# Side-chain edits in a minibinder against a Mesorhizobium RNA-binding protein

The target is an RNA-binding protein from Mesorhizobium, possibly a single domain of it.

Target sequence: MPLQRYSGVFEPADLDLLQRVFDQLCNERRLAPKDKEQREELAEEIVGVFRNGITDEADLLHALSKRRRAQRGHVVGKP

Starting binder sequence: PEEVRRRSQRRVRRRHRRVVRSARRLDPELGREVDRFLTAQSRLMARLASPELAIAVVRAVLAELERELAAMA

Co-folded model of the target and the binder:
């Protein structure tokens, strides 16, 4: 039985799109290459939303913007 | 930080081998097909500029394949 029928396949165009979204969100969130854990979490979030059926670049950016992500004002190192 | 990346890559490789092994137990030809497919997918995904994204995408492919194989058993 061929495996091409399952929904886990990513096409090259999908990968290009996901890379663009990832780069833009890292830039907006000021995630440097050294912020590995935050970048990993973001990557998992993007892929998860994509697999849920949101596959348009603008829609992905809207779903994952920092406005939508209720960022807490939790500041590390506050004396 | 390199340690975290290496640990994630090792987990992905281990999962890949386990999935192939599971497929091979069902049918040796399926095991070879799954191995070829995952290898091709991993090569394609390694072209992504961000290793964090590449790992997330490969994990998604593995999870879907695991689900499909479980449905066949």
């Amino acid at each position: 039985m061929p495996l091409q029928r399952y929904s886990g396949v990513f096409e090259p165009a999908d990968l290009d799109l996901l890379q663009r979204v990832f780069d833009q969100l890292c830039n907006e969130r000021r995630l440097a290459p050294k912020d590995k854990e935050q970048r990993e979490e973001l990557a998992e979030e993007i892929v998860g939303v994509f697999r849920n059926g949101i596959t348009d670049e603008a829609d992905l950016l809207h779903a994952l913007s920092k406005r939508r992500r209720a960022q807490r004002g939790h500041v590390v190192g506050k004396p | 930080p390199e340690e975290v990346r290496r640990r994630s890559q090792r987990r992905v490789r281990r999962r890949h081998r386990r999935v192939v092994r599971s497929a091979r137990r069902l049918d040796p030809e399926l095991g070879r097909e799954v191995d070829r497919f995952l290898t091709a997918q991993s090569r394609l995904m390694a072209r992504l500029a961000s290793p964090e994204l590449a790992i997330a995408v490969v994990r998604a492919v593995l999870a879907e394949l695991e689900r499909e194989l479980a449905a066949m058993a």

All structures and binding outcomes described here are computed predictions, not measurements.

## Step 1: S8Y

The starting binder is the first template, meaning the best design so far, on which each edit is made. S8Y places tyrosine in its first helix, where Ser8 only grazes target Glu40. The prediction is essentially unchanged, and the template stays. Tyr8 finds no lasting partner, which probably explains why the ring adds nothing, and binder Leu44 loses contact with target Leu15.

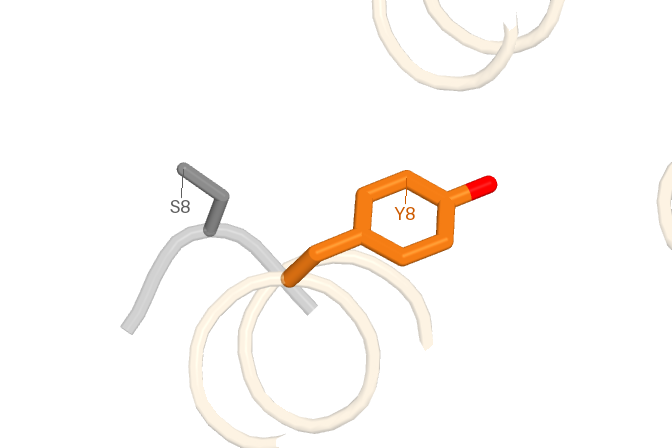
S8Y, with the old binder laid onto the new pose, the old side chain gray and the new one orange; target residues, otherwise blue, are too distant to be drawn. In every panel, a dashed line is a polar contact in that particular model; only those that persist from model to model count as bonds in the text.

## Step 2: E52Q

Binder Glu52, in helix 3, forms salt bridges with target Lys36 and Arg39 and lies against Arg39 and Glu40. E52Q removes its charge while preserving its shape. The variant comes out level in the prediction and is not kept. Gln52 retains the packing without the salt bridges, suggesting that they contribute little net benefit.

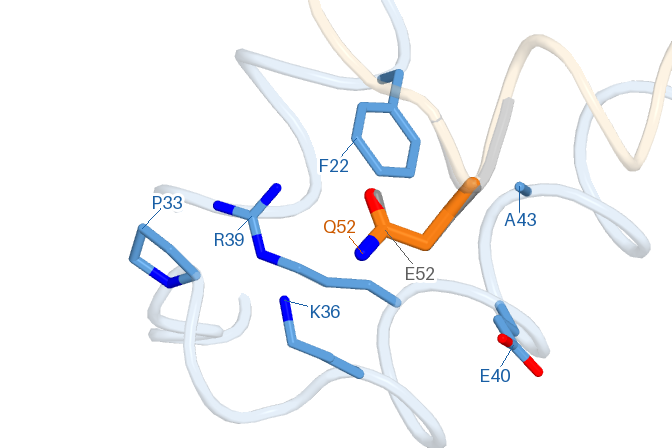
E52Q, with target residues including Lys36, Arg39 and Glu40.

## Step 3: L53F

L53F puts an aromatic ring in helix 3, where binder Leu53 nestles among target Leu18, Gln19, Phe22 and Ala43. The modelled interface deteriorates, so leucine stays. Phe53 reaches the same residues, but its binder neighbours Ser50, Glu52 and Ala56 lose their packing against target Phe22, Glu40 and Ala43, respectively. Although contacts appear elsewhere, the ring seems too bulky to fit without disturbing its surroundings.

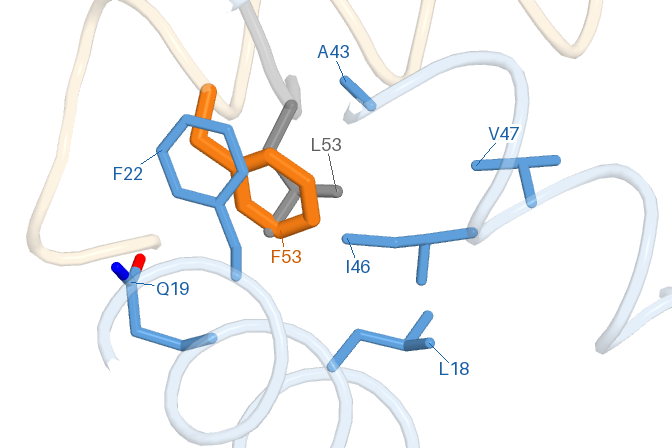
L53F among target Leu18, Gln19, Phe22, Ala43, Ile46 and Val47.

## Step 4: E52K

E52K reverses the charge of binder Glu52, the salt-bridge partner of target Lys36 and Arg39. This variant comes out behind in the prediction and is set aside. Lys52 rests against target Lys36 and Glu40 without forming a salt bridge. Since neutral glutamine is tolerated, the likely cost is the positive charge brought near the target's basic residues, more than the missing bridges.

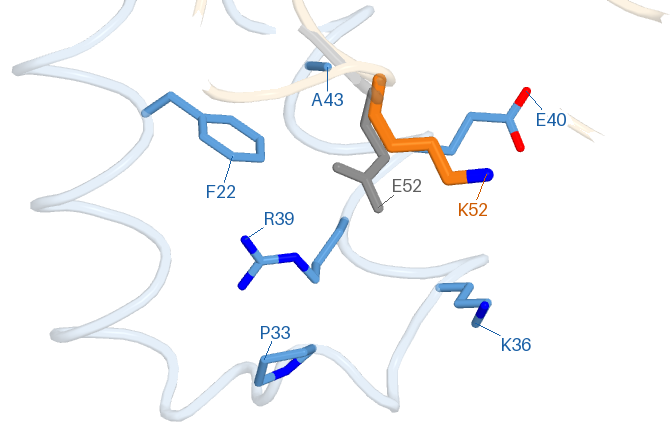
E52K, with nearby target residues including Lys36, Arg39 and Glu40.

## Step 5: A56L

In helix 3, binder Ala56 sits against target Ala43, Glu44 and Val47, and A56L enlarges it. The modelled interface deteriorates, and alanine is retained. Leu56 meets target Glu40 and Ala43, while the backbone hydrogen bond from binder Ala49 to target Gln19 disappears, along with some packing by binder Ser50 and Glu52. The helices probably approach too closely here to admit leucine.

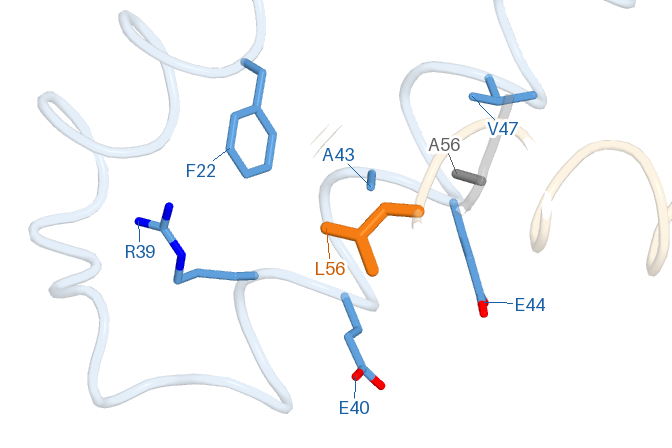
A56L facing target residues including Glu40, Ala43, Glu44 and Val47.

## Step 6: A49V

A49V alters the loop between binder helices 2 and 3, where Ala49 hydrogen-bonds through its backbone to target Gln19. The prediction shows no real change, and the template stands. Val49 makes the same bond, as expected of a main-chain interaction. Binder Arg47 gains contacts with target Pro12 and Asp16, and binder Leu44 leaves target Leu15, with no evident net effect.

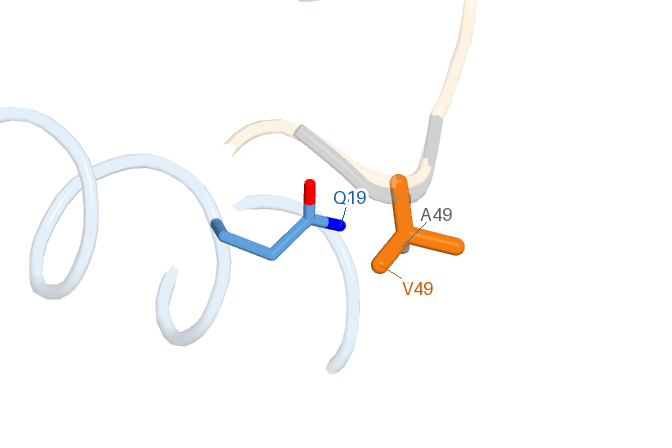
A49V beside target Gln19.

## Step 7: V34S

Binder Val34, in helix 2, only brushes target Leu3. With V34S, which makes it small and polar, the modelled interface neither improves nor deteriorates, so valine remains. Ser34 is just as marginal a neighbour of Leu3, suggesting a peripheral position. Binder Leu44 again parts from target Leu15 at no apparent cost.

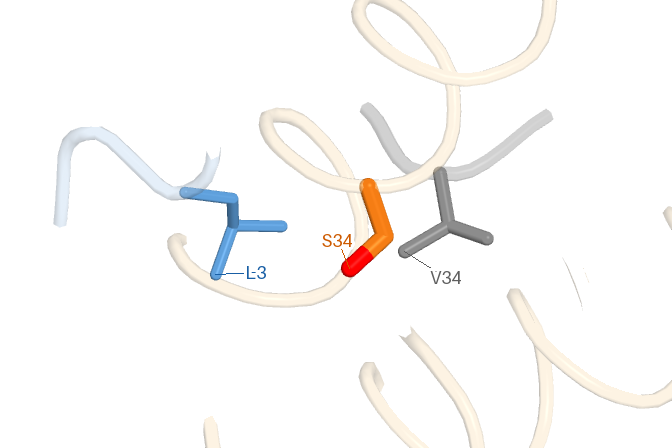
V34S near target Leu3.

## Step 8: L48V

L48V shortens binder Leu48, a loop residue that leans on target Leu15. Variant and template are about even in the prediction, and the edit is dropped. Val48 still reaches Leu15, so either aliphatic side chain appears sufficient for this contact.

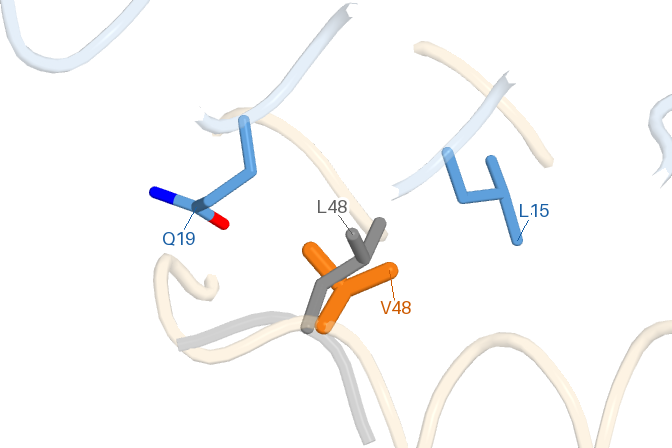
L48V with target Leu15 and Gln19.

## Step 9: V34L

V34L lengthens binder Val34, which lies at the limit of contact with target Leu3. The prediction hardly moves, leaving the template as it is. Leu34 does settle against target Leu3 and Tyr6, but serine, valine and leucine all fare alike here, so covering this edge seems to matter little.

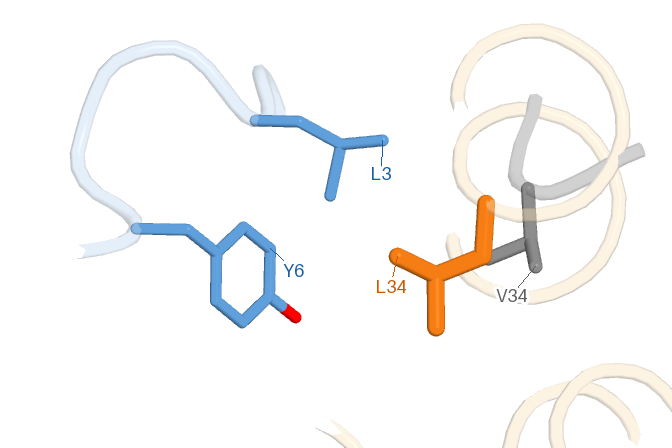
V34L alongside target Leu3 and Tyr6.

## Step 10: V61L

Binder Val61, in helix 3, touches target Phe10, and V61L extends it by one carbon. The modelled interface holds steady, and the edit is not adopted. Leu61 has no persistent partner, and binder Ala60 and Glu64 lose their packing against target Arg51 and Tyr6, respectively. These contacts may be dispensable.

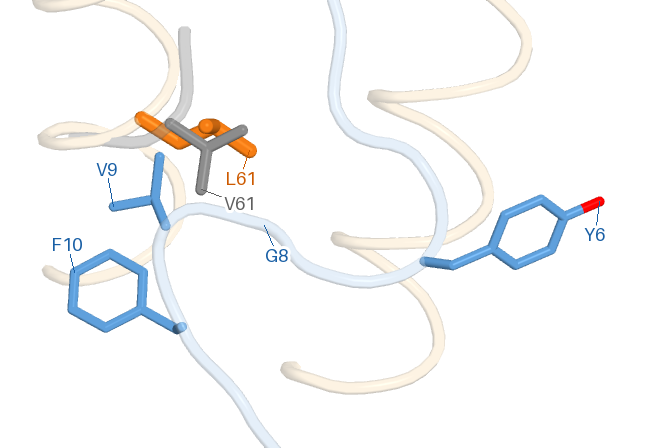
V61L near target Tyr6, Gly8, Val9 and Phe10.

## Step 11: P1S

P1S replaces the binder's N-terminal proline, which makes only glancing contact with target Lys36. The variant comes out ahead in the prediction and becomes the template. Ser1 is no more engaged with Lys36. Elsewhere, binder Arg47 gains a salt bridge to target Asp16, while binder Ala60 and Glu64 cease packing against target Arg51 and Tyr6. The contacts do not explain the gain, since the same bridge brings no advantage in step 6. Serine may instead affect how the first helix begins.

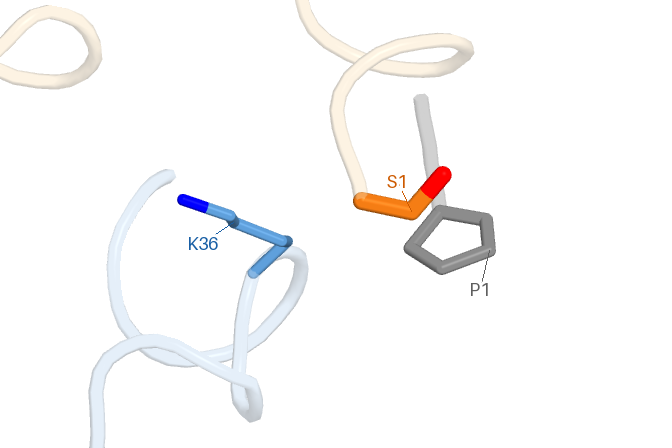
P1S near target Lys36.

## Step 12: L65Y

Binder Leu65, in helix 3, touches target Leu3 in the starting design but has no stable partner in the current template. With L65Y the modelled interface deteriorates, and the edit is rejected. Tyr65 reaches target Leu3, but binder Phe37 loses target Val9, and the bridge from binder Arg47 to target Asp16 breaks. Accommodating the ring may shift helix 2 on the target.

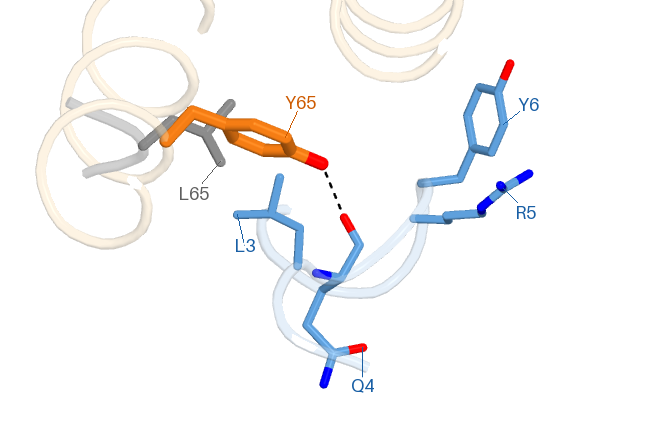
L65Y beside target Leu3, Gln4, Arg5 and Tyr6.

## Step 13: A60S

A60S adds a hydroxyl to binder Ala60, a helix 3 residue that skims target Val47 and Arg51. The result is a tie in the prediction, so alanine stays. Ser60 hydrogen-bonds to Arg51 through side chain and backbone, and binder Glu64 gains packing there, while binder Ala56 loses target Val47. The new bonds may do little more than replace bonds to water.

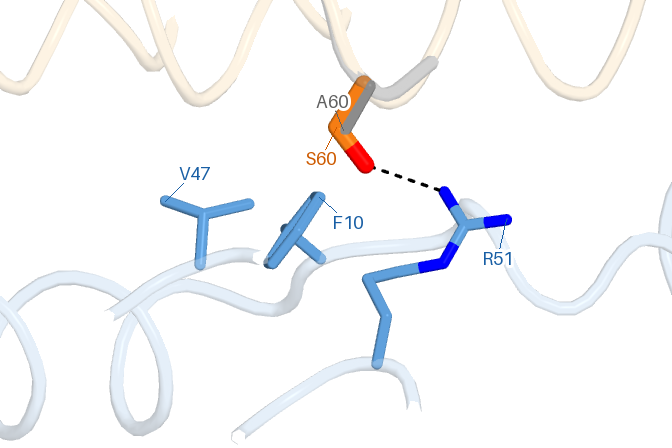
A60S with target Phe10, Val47 and Arg51.

## Step 14: M45A

In the template, Met45 of binder helix 2 lies against target Leu15. M45A cuts the side chain back to a methyl group. The modelled interface improves, and the edit is carried forward to give the template P1S/M45A. Ala45 scarcely reaches Leu15, and binder Arg47 loses its bridge to target Asp16. No new contact accounts for the result, though removing a long, flexible side chain might let the surrounding hydrophobic residues seat more easily.

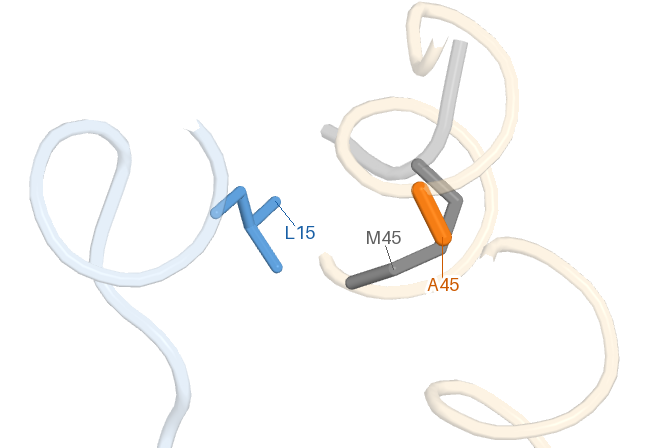
M45A next to target Leu15.

## Step 15: A63Y

A63Y introduces tyrosine in helix 3, where binder Ala63 is only just within reach of target Arg51. The variant comes out neither ahead nor behind in the prediction and is not retained. Tyr63 lies against Arg51, and binder Arg67 is no longer close to that like charge. Both changes look favourable, but the site may be too exposed for them to matter.

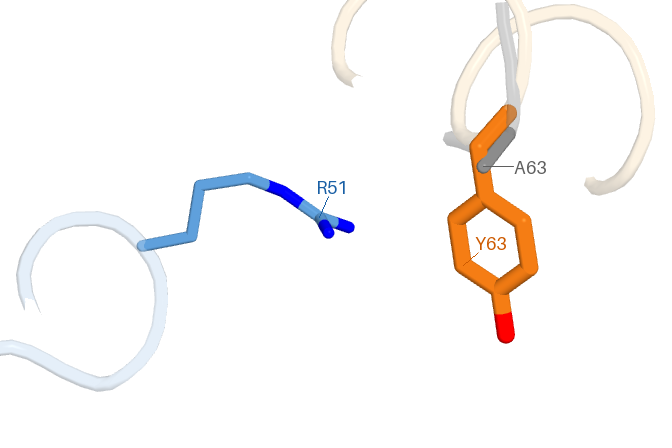
A63Y beside target Arg51.

## Step 16: E33V

Binder Glu33, in helix 2, rests on target Pro2, and E33V makes it shorter and nonpolar. The modelled interface is about as good as before, and the template is unchanged. Val33 makes no consistent contact, which suggests that little depends on touching Pro2.

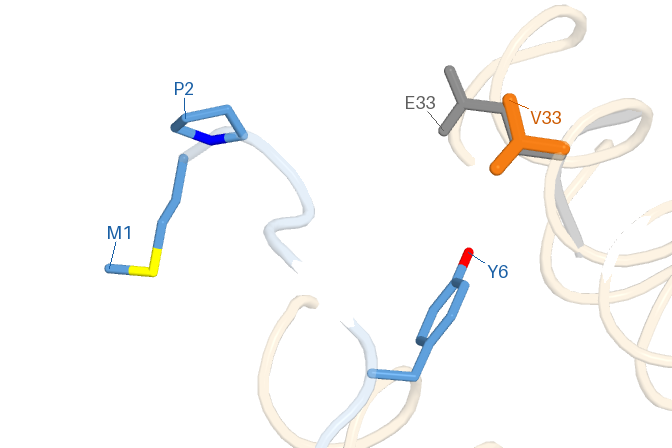
E33V near target Met1, Pro2 and Tyr6.

## Step 17: S50Q

Binder Ser50, in the loop before helix 3, hydrogen-bonds to target Gln19 through backbone and side chain and touches target Phe22. S50Q leaves the prediction much the same, so serine is kept. Gln50 lies against Gln19 and Phe22 and bonds to target Asp23 instead, while binder Leu48 also reaches Gln19. One polar arrangement apparently substitutes for the other.

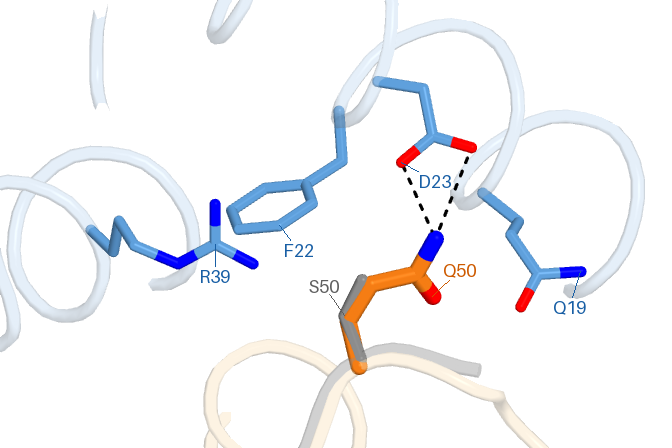
S50Q among target Gln19, Phe22, Asp23 and Arg39.

## Step 18: V57F

V57F enlarges binder Val57, which sits in helix 3 against target Phe10 and Leu15. In the prediction the variant falls behind, and valine stays. Phe57 has the same partners, but binder Ala60 loses the contact with Phe10 that it has in the template. As at position 53, a ring probably crowds a site that an aliphatic residue already fills.

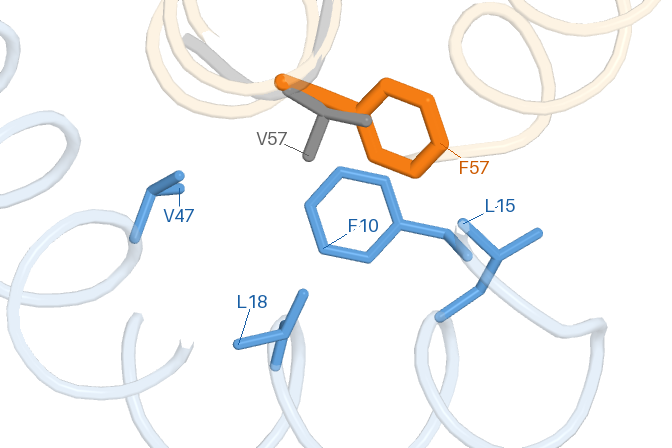
V57F among target Phe10, Leu15, Leu18 and Val47.

## Step 19: R5V

Binder Arg5, in helix 1, has no sustained target contact in the template, although it lies near target Lys36 in the starting design. R5V makes it short and uncharged. The modelled interface improves, and the edit is kept. Val5 rests against Lys36, and neighbouring binder Val4 now meets target Lys36 and Glu37. Helix 1 plausibly settles more easily without the positive charge, though this step cannot separate charge removal from added packing.

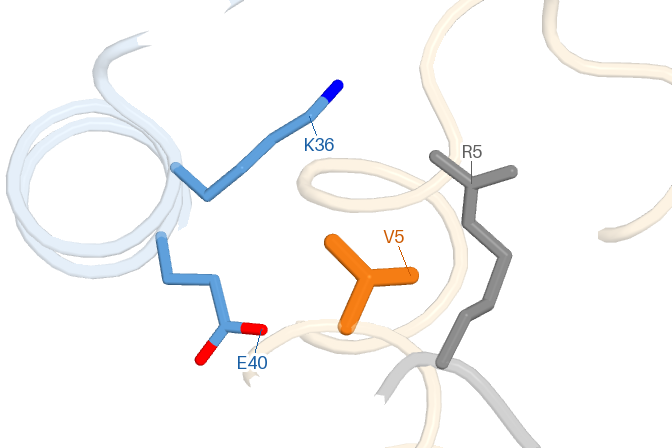
R5V with target Lys36 and Glu40.

## The resulting design and what the predictions favour

The best design of the series is P1S/M45A/R5V, which comes out far ahead of the starting binder in the prediction and has a confidently modelled interface.

Final binder sequence: SEEVVRRSQRRVRRRHRRVVRSARRLDPELGREVDRFLTAQSRLAARLASPELAIAVVRAVLAELERELAAMA

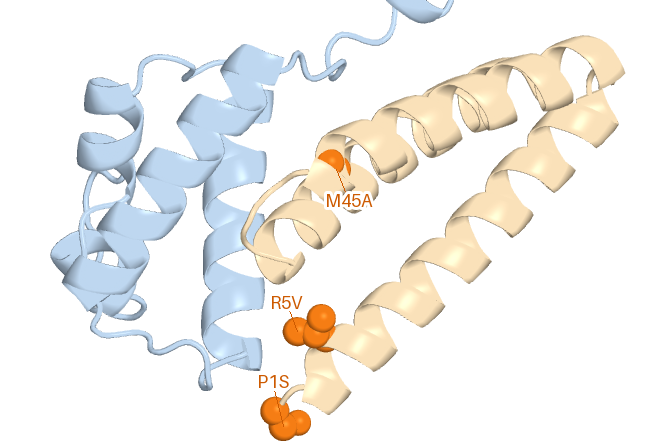
The whole final complex, with the target pale blue, the binder pale orange and the side chains that differ from the start as orange spheres.

The predictions favour a hydrophobic centre built from modestly sized side chains in binder helix 3. Leu53 fits among target Leu18, Gln19, Phe22 and Ala43. Binder Ala56 lies against target Ala43, Glu44 and Val47, and binder Val57 covers target Phe10 and Leu15. Binder Phe37, Leu44 and Leu48 extend this surface over target Tyr6, Val9, Pro12 and Leu15, although only position 48 is varied here, and it accepts valine. At nearby position 45, alanine is preferred to methionine.

Polar contacts surround this centre in the model. The binder loop at Ala49 and Ser50 hydrogen-bonds to target Gln19 and tolerates valine and glutamine, respectively. Binder Arg59, Glu64 and Glu68 pair with target Glu44, Arg51 and Arg5, in that order, but their importance is untested. Opposite target Lys36 and Arg39, the predictions favour glutamate or glutamine at binder position 52. Near the binder's N-terminus, they favour valine over arginine at position 5 and, for less clear reasons, serine over proline at position 1.

Extra contacts from binder positions 34, 60 and 63 bring no predicted gain. What the predictions disfavour is positive charge facing target Lys36, leucine in the tight space at binder position 56, and aromatic bulk at binder positions 53, 57 and 65.